Engineer: This site on a cystatin domain-containing protein from Prunus asks a nanobody to cover strands where aromatic and aliphatic side chains sit among charged ones. Burying the first kind sheds water favorably, while burying a charge is costly unless it finds a partner.

The target is: MSSLKKCFPLTSLLILFVTAASATEPPVVHRPWVLLDPNDPNVINAAKFAVLEYNKNVTSSSNKLLFQKVNWCEYAYLAGDFYGLDIAAKNESLPSPPQNYIVGVWARFFRPMKLKGFRKATKGE

The starting nanobody is: QVQLQESGGGLVQAGGSLRLSCAASGRTFRRITLGWYRQAPGKERELVATITRGGVTDYADSVRGRFTIARDNAKNTVYLQMNSLNPEDTAVYYCNAKHRFEEFIGRGDYWGQGTQVTVSS

Predicted complex (target, then binder):
Amino acid sequence: MSSLKKCFPLTSLLILFVTAASATEPPVVHRPWVLLDPNDPNVINAAKFAVLEYNKNVTSSSNKLLFQKVNWCEYAYLAGDFYGLDIAAKNESLPSPPQNYIVGVWARFFRPMKLKGFRKATKGE
Amino acid sequence: QVQLQESGGGLVQAGGSLRLSCAASGRTFRRITLGWYRQAPGKERELVATITRGGVTDYADSVRGRFTIARDNAKNTVYLQMNSLNPEDTAVYYCNAKHRFEEFIGRGDYWGQGTQVTVSS
Repeated sequence: MSSLKKCFPLTSLLILFVTAASATEPPVVHRPWVLLDPNDPNVINAAKFAVLEYNKNVTSSSNKLLFQKVNWCEYAYLAGDFYGLDIAAKNESLPSPPQNYIVGVWARFFRPMKLKGFRKATKGE
Repeated sequence: QVQLQESGGGLVQAGGSLRLSCAASGRTFRRITLGWYRQAPGKERELVATITRGGVTDYADSVRGRFTIARDNAKNTVYLQMNSLNPEDTAVYYCNAKHRFEEFIGRGDYWGQGTQVTVSS
């Protein structure tokens, strides 16, 4: 019950892998969120990806962000690694201090990482 | 996942007070924002009050100054103190919880079953 057989039926591992890799969205299942070290290299990589991906979609270079640090990371396995992130980032064009952002990144084997959300944190969040 | 159970509803005369409670269960509430919504017959569900994990509160204009939201993190409970009630406050009141990362994975908010509040003239 605690082995690969518990998580995956005896169907071909290739079939299960291909099915998970073809999904375009994380599954809507309830999994507990687990705290990760904000300085973990995989967490930092996900955060940097998120900022770069966000920047591809801004309409003005004056709105681009520079990643500063990860404040907080929660993780869930959802047919791939899902990182929920609270990050600090700075608008490169403004003298203002860094702002906090709430971010979601989905990282699957053999697939590019996917940005699932990126928004400013609200007060007290 | 989070399960929510409301209590404290009932019948009260105009000008009176009630205190609603909502017990939250589940593994963690470190990033959960809690709130109260209400729905009167024939109307859409509307926000009443929210309180963030850091204690920042917000209120609908119709209840500001009369209602107070508070949370007790040790008991995983959110309260709504309702003072100076009037008949327009009559509704089913729902407890609500939001986990800030679940919005990105297609999960909706968590809702209680509701508790009836009836304010008579």

How do they meet?

Analyst: Every structure and outcome here is computed, and none is measured in an experiment. Numbering is sequential along each chain, without an antibody scheme. The binder's CDR3 lays F101, F104 and I105 against the strands and nearby loops, while its R100 and E103 pair with target D86 and R119. CDR1 touches target W72 and E74, and CDR2 meets the target's tail, K123 to E125.

Engineer: Imagine the first round changes only I105->F and R107->P, both in CDR3. How does affinity compare?

Analyst: Predicted affinity is far lower. F105 keeps the isoleucine's contacts with target W33, L78 and F82. Proline loses the arginine's hydrogen bonds to target H30 and the V29 backbone, and only grazes V28. Those losses, a constrained backbone or the bulkier ring could each contribute.

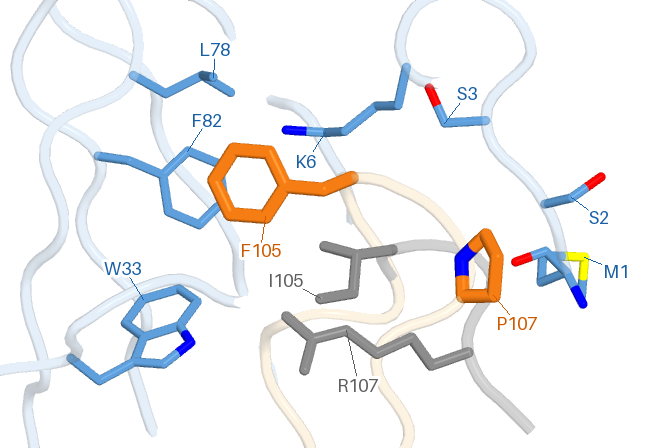
I105->F and R107->P near target W33, L78 and F82, with old side chains gray, new ones orange and target residues blue. Each close-up shows one of several predicted models, with close polar atoms joined by dashes; the text goes by what most predictions agree on, which may be fewer bonds.

Engineer: Could F104->I with Y110->V, also in CDR3, boost binding?

Analyst: No, predicted binding falls sharply. Binder F104 lies across target I102, V103, G104, K116 and G117, whereas binder Y110 only brushes target H30. The variant cannot be placed reliably. Target glycines may leave a flat patch that suits a ring better than a branched chain, though neither swap is isolated.

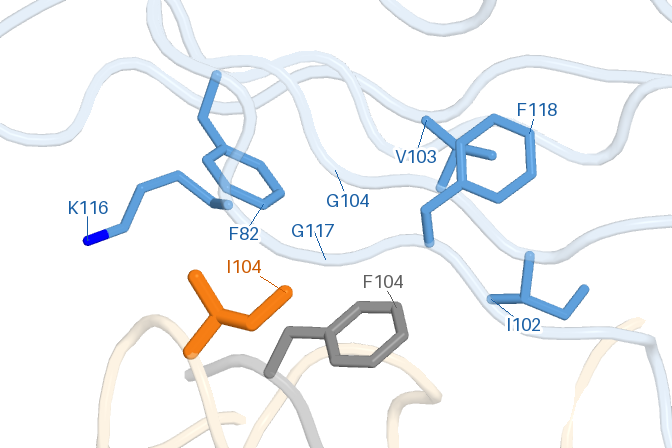
F104->I beside target I102, V103, G104, K116 and G117.

Engineer: Would R30->S in CDR1 count as affinity maturation?

Analyst: No, predicted affinity stays about flat. Neither arginine nor serine holds a lasting contact with the target, so there seems little to lose. The starting sequence remains the working design.

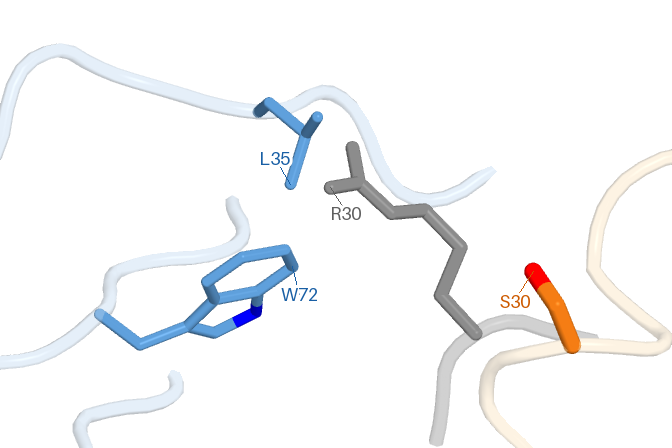
R30->S with target L35 and W72.

Engineer: Judge H99->N in CDR3. Does binding drop?

Analyst: Yes, it is predicted to drop. Histidine rests against target W33 and hydrogen bonds to E74, while the smaller asparagine hardly reaches either. Binder I105 picks up target P26, apparently without compensating.

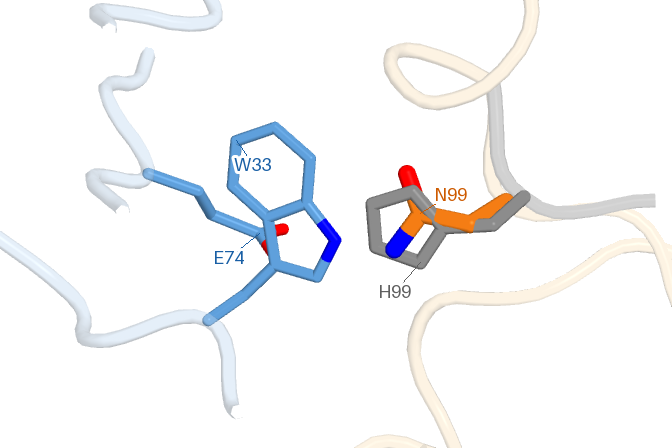
H99->N beside target W33 and E74.

Engineer: What follows from V56->T in CDR2 together with F104->M?

Analyst: Decline, in predicted binding. Threonine trades valine's packing against target K123 and G124 for a hydrogen bond to the K123 backbone. Methionine keeps target I102, V103 and G117 but misses G104 and K116, as a flexible chain replacing a broad ring might. Binder R53, F101 and E103 also lose packing, and the blame cannot be divided between the swaps.

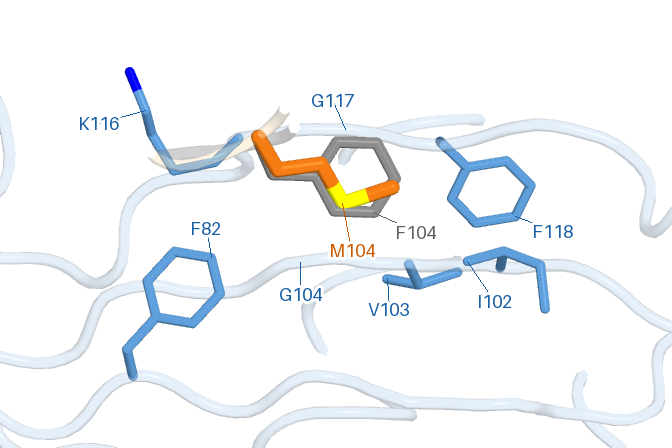
F104->M among target I102, V103, G104, K116 and G117.

Engineer: How do R30->Q and the CDR3 swap F101->R alter recognition?

Analyst: Modelled recognition worsens greatly, and no dependable bound arrangement emerges. Binder F101 sits among target W33, W72, E74, G84, L85 and I102, a largely nonpolar setting where arginine is probably costly to bury. Binder R30 has no stable contact here, making position 101 the likelier cause.

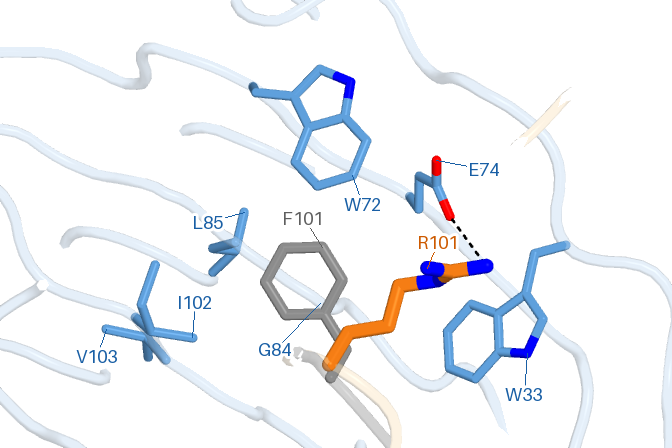
F101->R among target W33, W72, E74, G84, L85 and I102.

Engineer: Suppose the working design takes only R100->N and F104->T in CDR3. Where does affinity land?

Analyst: Far lower, by prediction, with the binder's placement uncertain. Asparagine cannot reproduce R100's salt bridge to target D86 and has less reach toward target I102 and E125. Threonine offers little of binder F104's nonpolar surface. Either loss could matter.

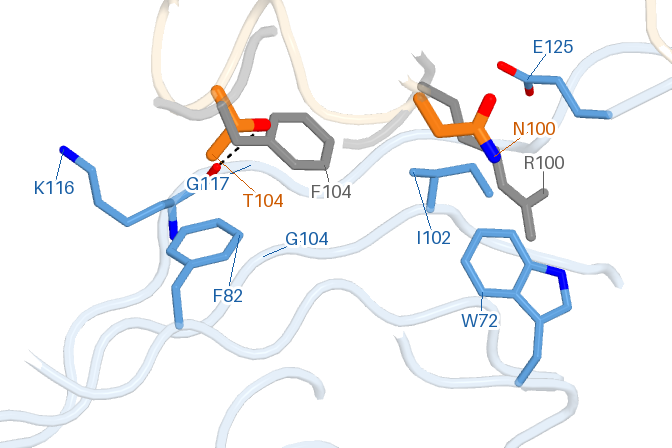
R100->N and F104->T with target I102, G104, K116, G117 and E125.

Engineer: Could reversing a CDR3 charge with E103->R strengthen binding?

Analyst: No, computed binding stays roughly level. The salt bridge to target R119 disappears and arginine finds no regular partner. Binder F104 gains target F82, while binder E102 loses its packing against target W33. The bridge seems dispensable, and the working design stays as it is.

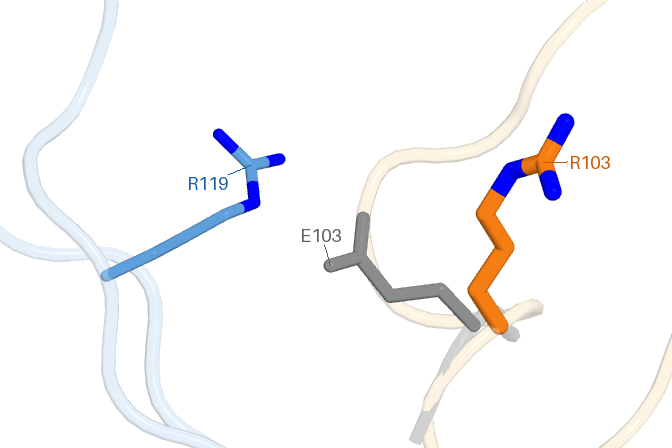
E103->R beside target R119.

Engineer: Would H99->L be an affinity-maturing swap?

Analyst: Yes, predicted affinity improves, and L99 enters the working design. Leucine gives up histidine's contacts with target W33 and E74 and makes no persistent ones itself. However, binder F29 in CDR1 now settles against target W33, V34 and L35. Binder F101 loses its packing with that tryptophan, binder E102 its hydrogen bond to it, and binder R53 its contact with target E125.

The benefit looks indirect, perhaps through rearranged loops. Asparagine also weakens histidine's contacts, but brings no such gain at F29.

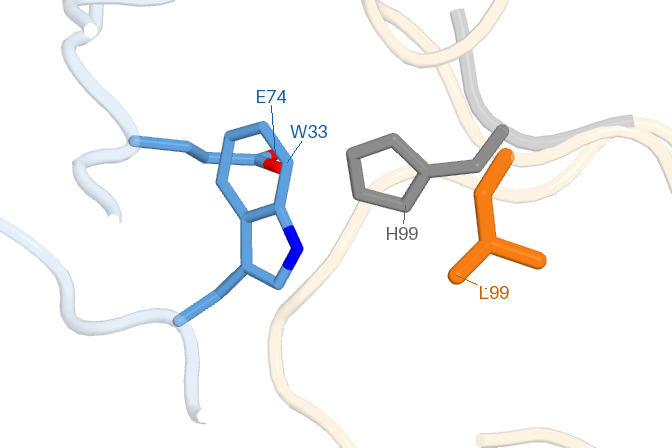
H99->L near target W33 and E74.

Engineer: Judge V56->I with E103->K on that background. Does binding fall?

Analyst: No, it climbs in the prediction, and both swaps carry forward. Isoleucine touches target K123 but loses G124, and lysine gives up the salt bridge to target R119. Binder R31 loses a backbone hydrogen bond to target E74, and binder F101 loses target W72. These contacts do not explain the gain, and neither swap can claim it alone.

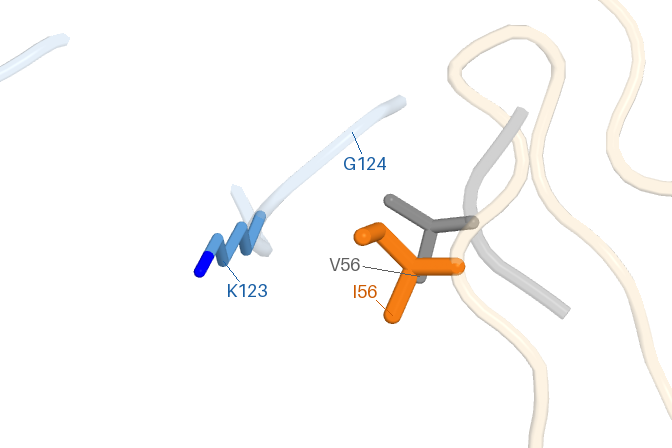
V56->I beside target K123 and G124.

Engineer: Give me a verdict on the consequence of E102->A in CDR3.

Analyst: Decline, and a steep one in predicted binding. The glutamate only skims target W33, and alanine holds no contact. Yet binder F29 loses target V34 and L35, and binder R30 loses W33, while binder R100 and F104 gain target R119. The glutamate may help maintain the loop arrangement that lets CDR1 engage.

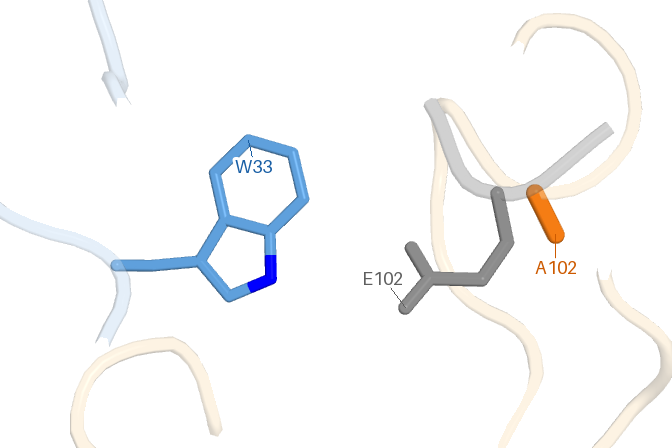
E102->A near target W33.

Engineer: How does R30->S alter recognition in the present working design?

Analyst: Predicted recognition is essentially unchanged, so arginine stays. R30 now lies against target W33 and forms a salt bridge with E74. Serine hydrogen bonds to that glutamate instead, while binder R27 takes over both of arginine's roles and binder R100 adds packing against target D86. That handover may explain the tolerance.

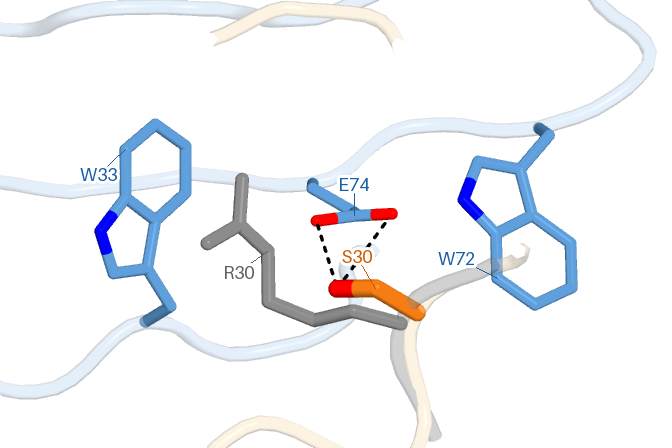
R30->S with target W33, W72 and E74.

Engineer: Picture the neighboring swap R31->S alone. How does affinity compare?

Analyst: It is predicted to be much lower. Arginine hydrogen bonds to the backbone of target E125, whereas serine bonds to target E74. Binder R30 shifts its packing from target W33 and E74 to W72, and binder F29 loses target V34, although binder R27 gains W33. The long reach to the target's tail may keep CDR1 in register.

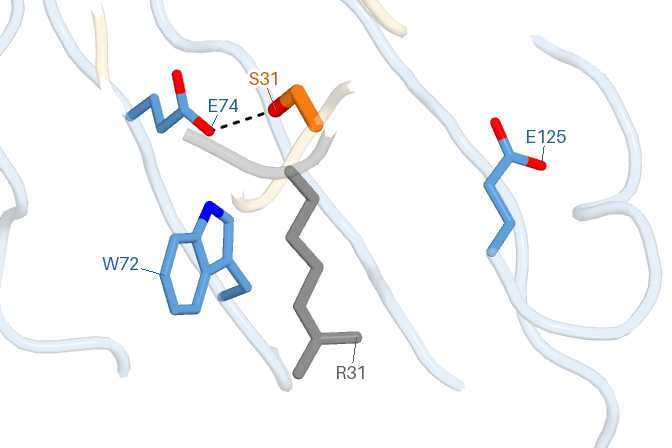
R31->S with target W72, E74 and E125.

Engineer: Could a round with R30->L and F101->Y boost binding?

Analyst: No, it greatly reduces expected binding. Leucine loses arginine's contacts with target W33 and E74. Tyrosine keeps most of phenylalanine's neighbors, exchanging target L85 for W33. Binder R31 also releases target E125, while binder R100 and F104 gain target R119. Burying a hydroxyl may be costly, but the leucine could share the blame.

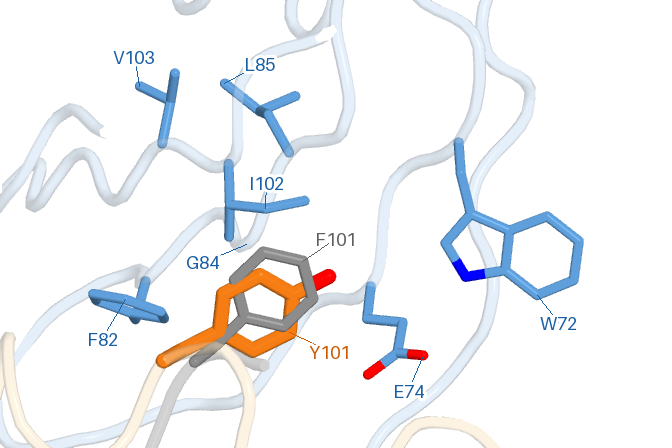
F101->Y among target E74, F82, G84, L85 and I102.

Engineer: Would F101->D by itself mature affinity?

Analyst: No, it severely erodes predicted affinity, leaving no trustworthy pose. Phenylalanine covers target E74, F82, G84, L85 and I102. Aspartate removes the ring and would put a negative charge in mostly nonpolar surroundings near target E74. This round isolates position 101 as important.

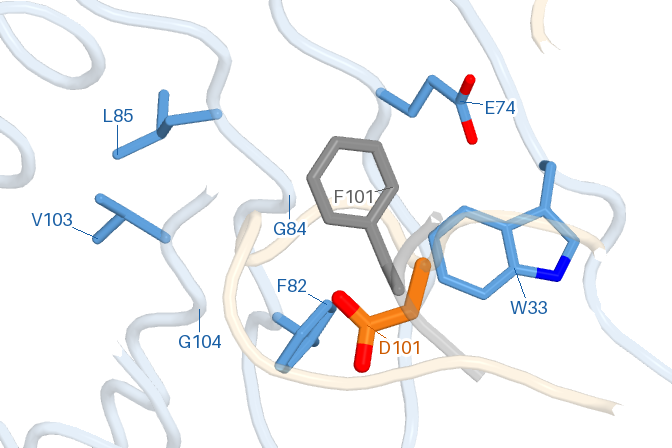
F101->D laid onto the earlier design's pose, with target E74, F82, G84 and L85.

Engineer: Judge I56->L with F101->I. Does binding drop?

Analyst: Yes, modelled binding drops heavily, and the complex has no reliable arrangement. The working design's I56 rests on target K123, and its F101 spreads over the strands. Both replacements are hydrophobic, so shape appears to matter too, although their effects cannot be separated.

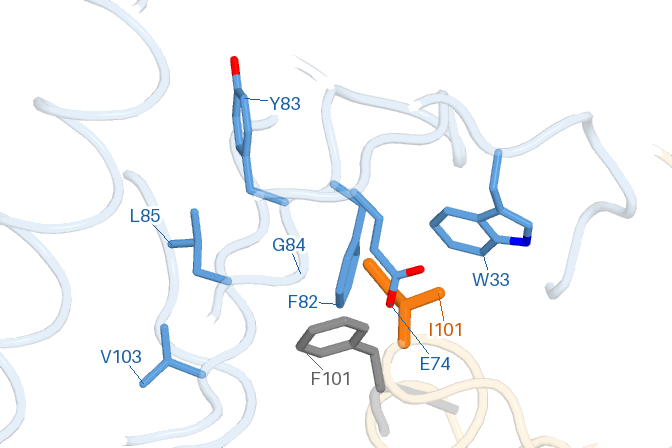
F101->I among target W33, E74, F82, G84 and L85.

Engineer: Which design comes out best overall?

Analyst: The one carrying V56->I, H99->L and E103->K. It is predicted to bind far better than the start, with a confidently modelled interface.

Its sequence is: QVQLQESGGGLVQAGGSLRLSCAASGRTFRRITLGWYRQAPGKERELVATITRGGITDYADSVRGRFTIARDNAKNTVYLQMNSLNPEDTAVYYCNAKLRFEKFIGRGDYWGQGTQVTVSS

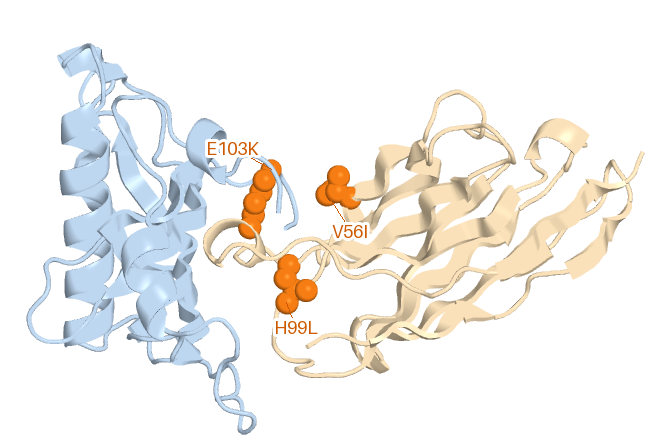
The final complex, target pale blue and binder pale orange, with V56->I, H99->L and E103->K as orange spheres.

Engineer: What does this target want from a binder?

Analyst: The predictions favor phenylalanines at binder positions 101 and 104, lying over the strands around target G84 and G104. Beside them, binder I105 supplies nonpolar contact with target W33, L78 and F82, and binder R100 a positive charge for target D86. In CDR1, they favor F29 against target W33 to L35, and the long R31 reaching the target's tail, which CDR2 also holds through backbone hydrogen bonds.

Binder L99 and E102 are favored despite little direct contact, probably for their influence on the loops. I56 and K103 are supported only as a pair, and position 30 tolerates serine. The predictions argue against asparagine at 99, alanine at 102, serine at 31 and aspartate at 101. Every variant replacing either CDR3 phenylalanine fares worse, and although most carry a second swap, the favored course is to keep both rings.